Side-chain requirements of an antibody Fv against a core-binding domain

The site on this core-binding (CB) domain-containing protein from Actinocatenispora sera poses a problem of mixed chemistry. Its helices and loops present basic and acidic side chains among tyrosine, proline and aliphatic residues, so a binder must cover nonpolar surface without stranding polar groups. All structures and binding effects described here are computed rather than measured.

Target: MFRDYAEQWMRGQTFDESTRESVEYRVRKHLYPMLGDRPLSKINPGLIRDWDRSLYDVLSASTRSVVFAHLRAILGAAVDDEKIVKNPCTARSVRQPRH

Starting Fv: VH: QVQLPESGPRLVKPSETLSLTCSVSGESVTRSRYERTWIRQHPGKGLEWIGNILSESLIHYSPSLKTRLTISIDTSKNQFYLRLNSATAADTAVYYCARLLVMPGLSSSSQDDGDVWGQGTTVTVSS VL: DIVMTQSPLSLPVTPGEPASISCRSSQSLLGPDDVTYLDWYLQKPGQSPQLLIYLVSRRASGVPDRFSGSGSGTYFTLKISRVEAEDVGVYYCMQDTKFPYTFGQGTKVEIK

Predicted structure:
């Protein structure tokens, strides 16, 4: 499940305490609701577009960009760990939020 | 329709363990959109958040209860649990299990209508 | 812990009149995501609490538009534009910005 991998990923980072708290907060509040109970292999570009759309009227563009960067980093690590073949955040159809 | 009935003994003796079960129906207990939550209400008083569980490794406890409190989940039974050790009369309350919305204002289906609370169960701690 | 303080604690009303409940937090409810997580609940007599307002001002599904929420920082208000008999019960504000989540003491709304 994405949530289990993301929690492990956050524990393995060398964040200072305030950065860790902010990253954990954003990941738990904004990635887990839609993505947390999904297998890593089922997080496809379509789901990411739906997820991005769901944040549009809740978060500012700058906050959406930070949250998107967290998702990209976590799924990039999943590629490095051979949990998935390709990072779906890099698909052409996935629009990265601008601020 | 999502339902969260609470069950467990209604009378608990002092120093014994208060144990409650929340049985989730209509959705998976692992559904990540919601926090699986325990809340209590003392007689004639307001609401007190006890803790929540998102996964076996992601659990939050009220600091005032943390030393006596265990919240756990069984995905195969679609249930989550409350255990409160060393019960005293001060633990007498109505206990609710609930799903609290983590991502308010977001719905991917008509079944994502926000919070759902159990009916509550009264637990009395008395000799 | 963030302390939530409601005022008034008891609010007798006449049907058709407006009602207003305030909630004050001991620290800002603005999260590091620039979102304020302040909710309002209603517990009708003999029932479990039900969500009315989330994110300060957004009505939960099925909640009539006579309910509105406002505020920022540490001060928040729930307003009922015209109270109906079915609106009696105890109203709670709750913050879910920071663990542990905390409730206000409750405001009992009743018909006088």

HC and LC mark the antibody's heavy and light chains, each numbered sequentially rather than by an antibody scheme. At the start, HC Ser32 hydrogen-bonds to the backbone of target Tyr32, Pro33 and Asp37, while HC Val102 and Met103 pack around target Pro33. LC Pro32, Asp33 and Tyr37 surround target Tyr25. Each mutant is made from the baseline, the best design so far, and compared with it.

Mutant 1. The HC Glu56→Arg mutant looks like an improvement in predicted binding and becomes the baseline. Neither side chain holds a steady target contact, so the effect is probably indirect. Contacts shift around target Arg28, which loses HC Leu58 but gains a salt bridge with HC Glu35 and packing from HC Leu54 and LC Phe99.

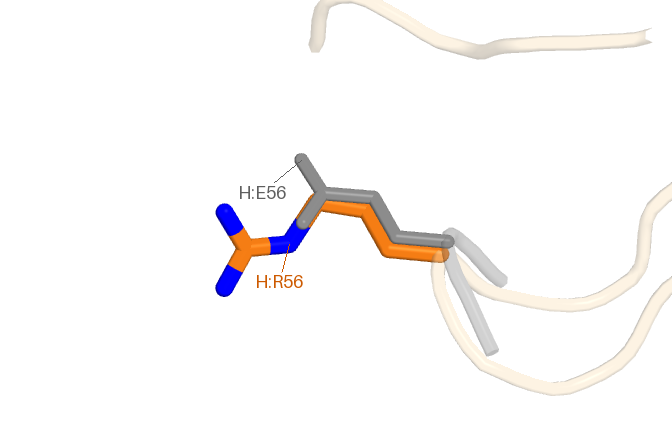
HC Glu56→Arg, with the old side chain gray and the new one orange; target residues, blue in other close-ups, are too distant to be drawn. The close-ups each come from a single predicted structure, whose polar contacts are dashed; only those that persist from model to model count as bonds in the text.

Mutant 2. With HC Ser32→Tyr, HC Leu58→Thr, LC Asp33→Thr and LC Arg58→Lys, predicted engagement falls sharply, and the baseline stands. The mutant cannot be placed reliably on the target. All four original residues made contacts, including hydrogen bonds from HC Ser32 to the target backbone and from LC Asp33 to target His30. A tyrosine may not fit where the serine sat, but no single cause is isolated.

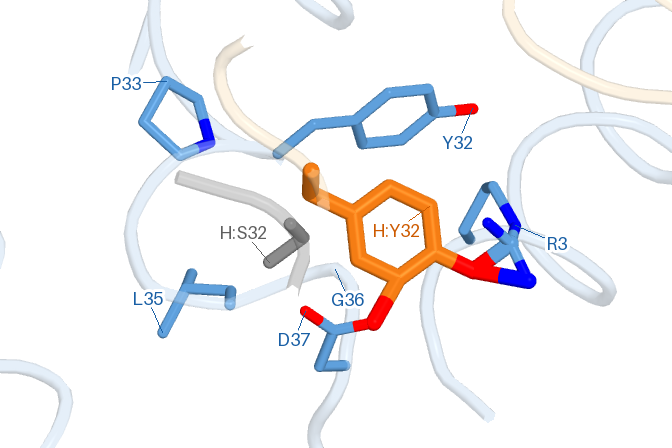
HC Ser32→Tyr beside target Tyr32, Pro33, Gly36 and Asp37.

Mutant 3. Relative to the baseline, HC Ser32→Leu, HC Ser57→Leu, HC Val102→Phe and LC Phe99→Leu make the predicted interaction much weaker. HC Leu32 packs on target Met34 but has no hydroxyl, and the serine's hydrogen bonds are gone. HC Phe102 keeps target Pro33 but loses Lys29, and LC Leu99 loses target Arg28. New contacts from HC Leu57 to target Met1 and Arg3 apparently do not compensate.

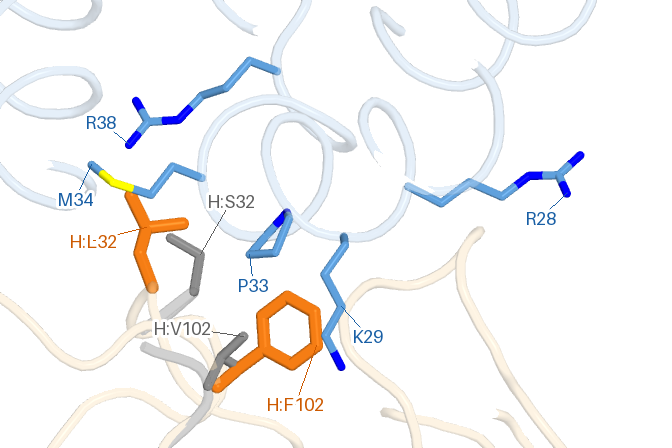
HC Ser32→Leu and Val102→Phe near target Lys29, Pro33 and Met34, with the old binder laid onto the new pose.

Mutant 4. LC Phe99→Leu alone looks like a step backward in predicted binding and is not kept. Phenylalanine packs on target Arg28, whereas leucine makes no steady contact. A flat ring probably offers the arginine a surface that the shorter, branched side chain cannot.

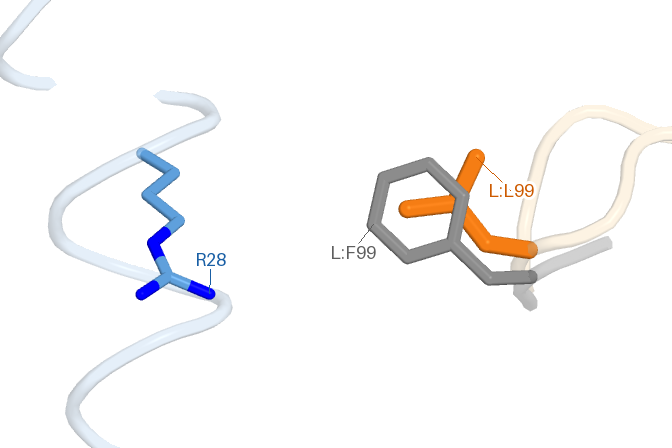
LC Phe99→Leu beside target Arg28.

Mutant 5. The combined effect of HC Arg33→Phe, HC Leu58→Met, LC Val35→Ile and LC Phe99→Ser is a large reduction in modelled engagement. HC Met58 trades target Glu7 for Arg3 and Arg28, and LC Ile35 adds target Leu59. However, HC Phe33 packs on target Met34 in place of a backbone hydrogen bond to Pro33, and neighboring HC Ser32 loses part of its network. LC Ser99 gives up target Arg28, consistent with a need for the ring.

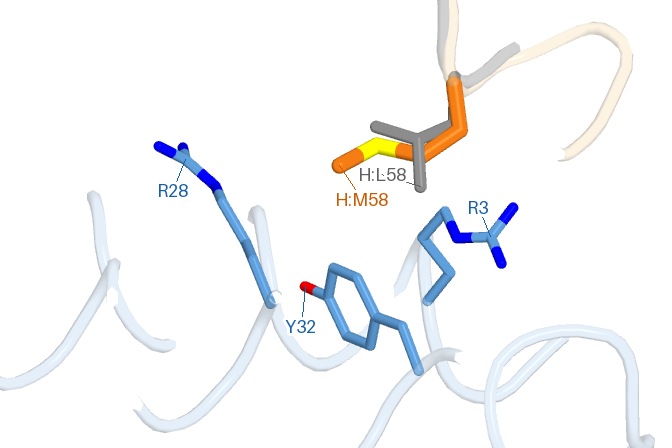
HC Leu58→Met near target Arg3, Arg28 and Tyr32, with the old binder laid onto the new pose.

Mutant 6. HC Leu54→Phe makes the predicted interaction weaker than the baseline's. The ring still packs on target Arg28, but the backbone hydrogen bond to target Arg3 disappears. Target Arg28 also loses its salt bridge with HC Glu35 and its hydrogen bond with LC Tyr101, suggesting that the added bulk displaces nearby polar partners.

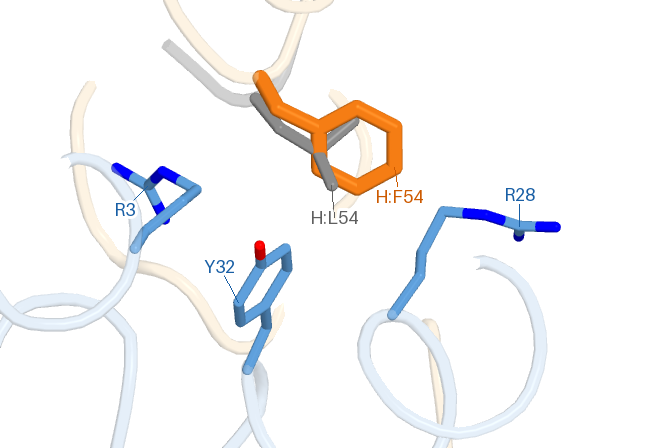
HC Leu54→Phe among target Arg3, Arg28 and Tyr32.

Mutant 7. The mutant carrying HC His60→Ser, HC Gly114→Ser, LC Thr36→Ile and LC Asp96→Asn looks like a predicted improvement, and all four are carried forward. Only LC Asn96 contacts the target steadily, keeping the aspartate's backbone hydrogen bond to target Lys29, which needs no side-chain charge. HC Ser32 exchanges several bonds to the target backbone for a hydrogen bond to target Arg3 and packing on target Tyr32, and HC Arg33 now packs on target Pro33. These shifts single out no substitution.

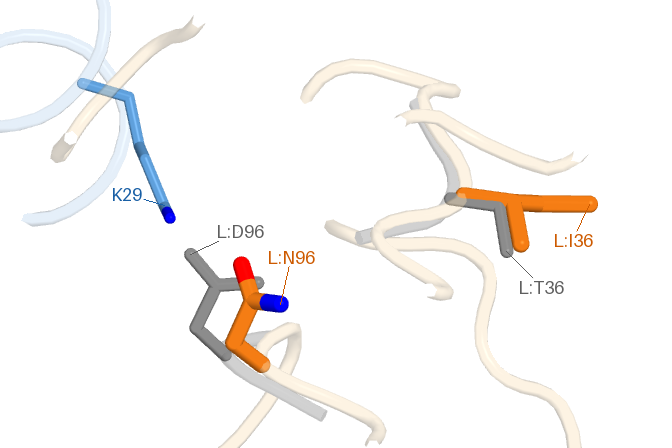
LC Asp96→Asn and Thr36→Ile, shown with target Lys29.

Mutant 8. Under HC Arg33→Lys, HC Leu54→Asn, HC Ser55→Arg and LC Gly31→Glu, computed engagement drops far below the baseline, with no dependable binding arrangement. Previously HC Arg33 packed on target Pro33, HC Leu54 on target Arg28 and HC Ser55 on target Arg3. An arginine introduced beside target Arg3 could be repelled, though this is only one candidate cause.

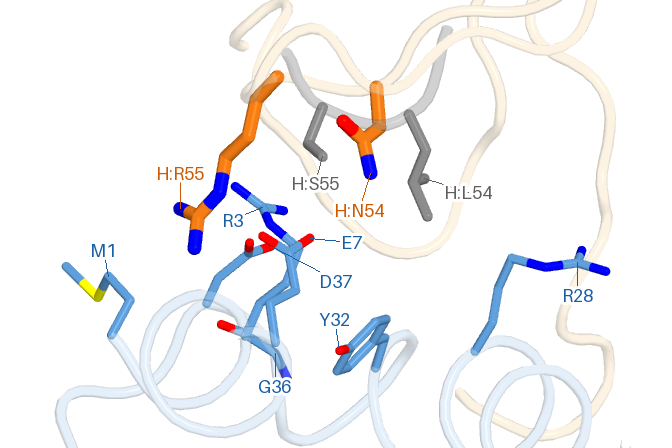
HC Ser55→Arg and Leu54→Asn near target Arg3, Glu7 and Arg28, with the mutant laid onto the baseline pose.

Mutant 9. Together, HC Arg36→Lys, Ser55→Asp, Met103→Phe and Gly105→Ile weaken the predicted interaction and are discarded. HC Phe103 adds packing on target His30 and Leu55, and HC Ile105 reaches target Pro33, Met34 and Ser54. HC Asp55 forms a salt bridge with target Arg3, but loses the serine's bond to target Glu7 and lies near the like charge of target Asp4. That repulsion, with lost contacts at target Arg28, may outweigh the extra packing.

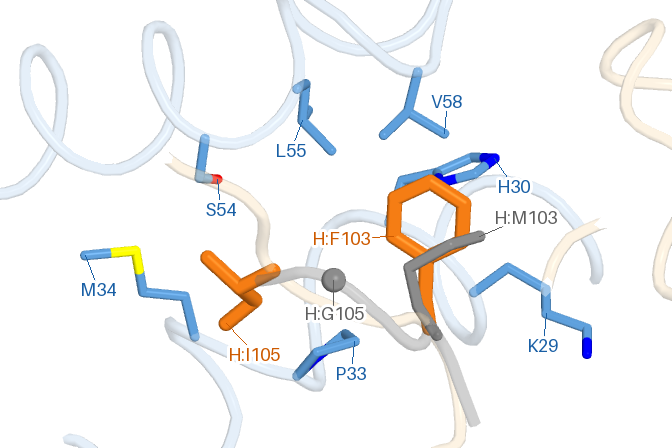
HC Met103→Phe and Gly105→Ile near target His30, Pro33, Met34, Ser54 and Leu55.

Mutant 10. The HC Arg31→Ser, Ser55→Gly, Ser108→Gly and Asp115→Asn mutant comes out ahead in predicted binding and becomes the baseline. None of the new residues does more than graze the target, and HC Gly55 forfeits the hydrogen bond to target Glu7. Elsewhere, HC Leu58 gains packing on target Glu7 and Arg28, and HC Leu106 on target Ser54. Smaller side chains may let the loops settle differently. The HC Glu35 salt bridge and HC Leu54 packing at target Arg28 are lost, so neither appears essential.

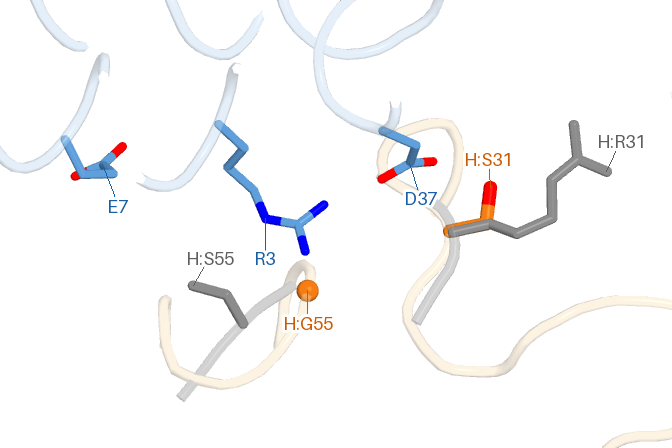
HC Ser55→Gly and Arg31→Ser near target Arg3, Glu7 and Asp37.

Mutant 11. For HC Thr30→Asp, HC Ser31→Lys, LC Asp33→Trp and LC Val35→Met, predicted engagement is greatly reduced and no credible complex emerges. In the baseline, the HC Thr30 backbone bonds to target Arg3, and LC Asp33 packs on target Tyr25 and His30 while hydrogen-bonding to the latter. Tryptophan removes that carboxylate and may crowd the space, although the other substitutions could contribute.

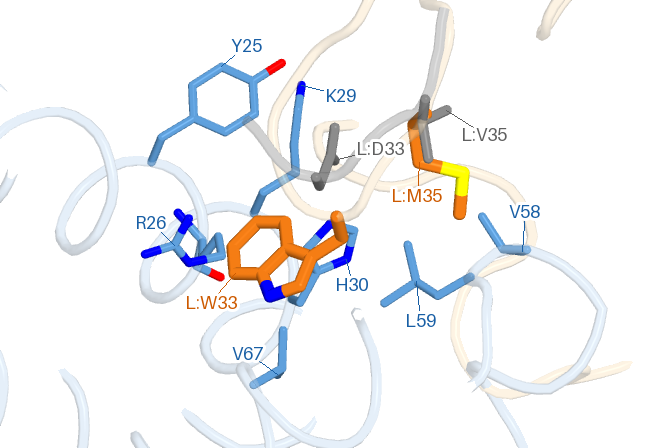
LC Asp33→Trp and Val35→Met near target Tyr25, His30, Val58 and Leu59, with the mutant laid onto the baseline pose.

Mutant 12. Against the baseline, HC Leu54→Arg, HC Arg56→Gly, LC Asp33→Gln and LC Tyr37→Phe make the expected interaction far weaker, leaving the binding mode unresolved. Glutamine can hydrogen-bond but is longer than aspartate and neutral, so it may suit target His30 poorly. LC Tyr37 had packed on target Lys29. Removing the HC Arg56 charge near target Arg3 does not rescue the combination.

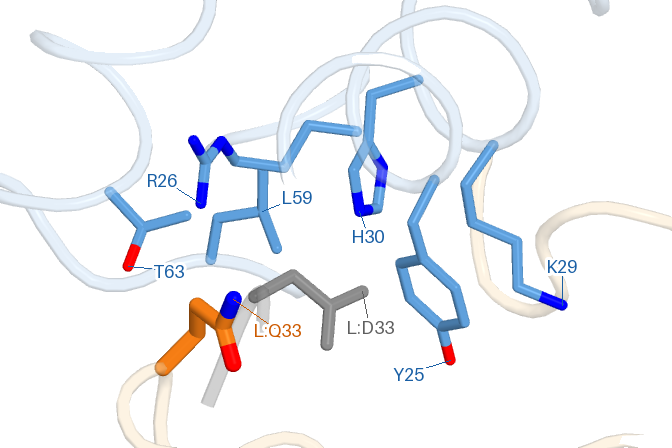
LC Asp33→Gln near target Tyr25, Arg26 and His30, with the mutant laid onto the baseline pose.

Mutant 13. HC Leu58→Phe, HC Gly105→Ser, LC Pro32→Gly and LC Tyr101→Asn amount to a large predicted step backward, with no trustworthy placement. Two packing residues change at once: HC Leu58 lay against target Glu7 and Arg28, and LC Pro32 against target Ser22 and Tyr25. Glycine removes the proline ring and may loosen a backbone that hydrogen-bonded to target Arg26.

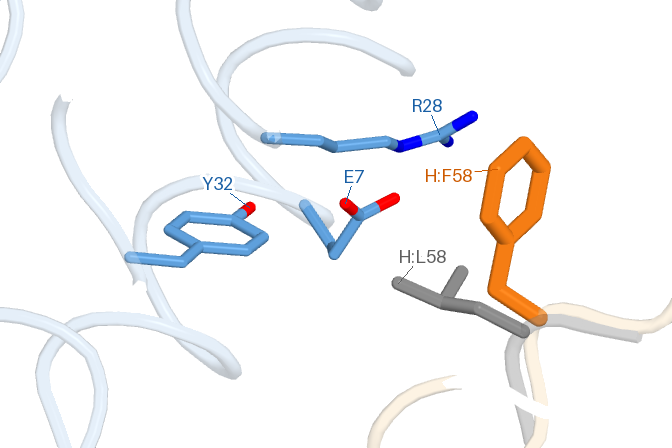
HC Leu58→Phe near target Glu7, Arg28 and Tyr32, with the mutant laid onto the baseline pose.

Mutant 14. With HC Ser31→Gly, HC Ser32→Val, HC Leu106→Ile and LC Gly31→Asp, modelled engagement is much lower. HC Val32 keeps the serine's packing and backbone bond, but cannot make its side-chain hydrogen bonds to target Arg3 and Asp37. HC Ile106 packs as leucine did. LC Asp31 gains a hydrogen bond to target Tyr25 and LC Asp33 a salt bridge with target Arg26, while LC Pro32 loses target Ser22 and Arg26. The missing hydroxyl is a plausible contributor.

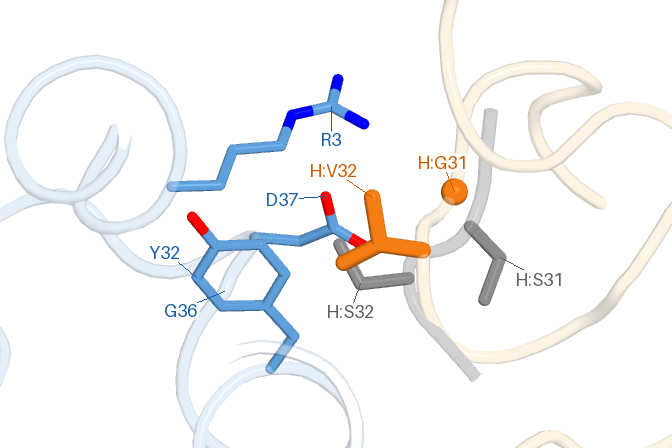
HC Ser32→Val and Ser31→Gly near target Arg3, Tyr32, Gly36 and Asp37.

Mutant 15. Relative to the baseline, HC Leu58→His, HC Val102→Asp, LC Pro32→Trp and LC Asp33→Ile greatly weaken the predicted interaction, and no reliable complex results. All four are contact positions. Aspartate puts charge where HC Val102 packed on target Lys29 and Pro33, while isoleucine lacks the polar group that LC Asp33 offered target His30. Either mismatch could matter.

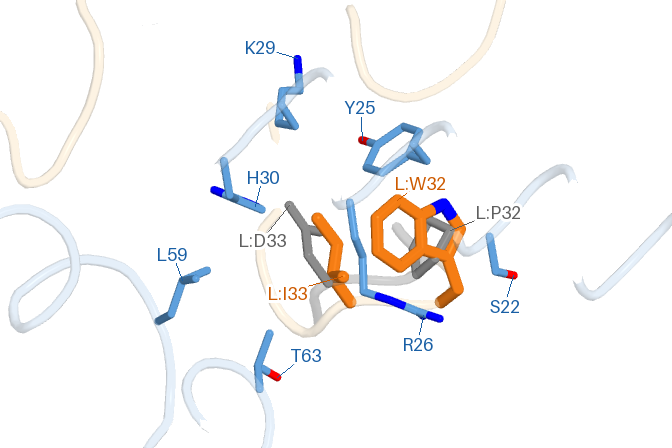
LC Pro32→Trp and Asp33→Ile near target Ser22, Tyr25, Arg26 and His30, with the mutant laid onto the baseline pose.

The best design is mutant 10, which accumulates the substitutions of mutants 1, 7 and 10. It is predicted to bind far better than the start, through a confidently modelled interface.

Final Fv: VH: QVQLPESGPRLVKPSETLSLTCSVSGESVTSSRYERTWIRQHPGKGLEWIGNILGRSLISYSPSLKTRLTISIDTSKNQFYLRLNSATAADTAVYYCARLLVMPGLSGSSQDDSNVWGQGTTVTVSS VL: DIVMTQSPLSLPVTPGEPASISCRSSQSLLGPDDVIYLDWYLQKPGQSPQLLIYLVSRRASGVPDRFSGSGSGTYFTLKISRVEAEDVGVYYCMQNTKFPYTFGQGTKVEIK

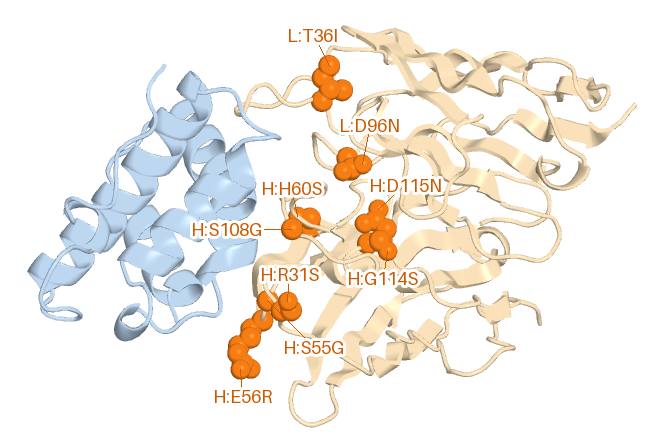
The final complex, with the target pale blue, the binder pale orange and side chains that differ from the start as orange spheres.

The predictions favor a small hydroxyl side chain at HC Ser32, bonding to target Arg3 and Asp37, and a short carboxylate at LC Asp33, bonding to target His30. They favor moderate nonpolar side chains for packing: HC Leu58 on target Glu7 and Arg28, HC Val102 and Leu106 around target Pro33, HC Met103 on target His30 and Val58, and LC Pro32 on target Tyr25. LC Tyr37 against target Lys29 and LC Arg58 bonding to the backbone of target Asp57 add to this core. Every mutant replacing HC Ser32, HC Leu58, HC Val102, LC Pro32 or LC Asp33 fares far worse in prediction, though none is changed alone.

Single substitutions, tested on an earlier baseline, argue against exchanging the LC Phe99 ring for leucine or enlarging HC Leu54 to phenylalanine. More tentatively, the predictions disfavor either charge at HC position 55, near target Arg3 and Asp4, and added bulk at established contacts. The predicted gains come from changing peripheral side chains while the main contact residues stay in place.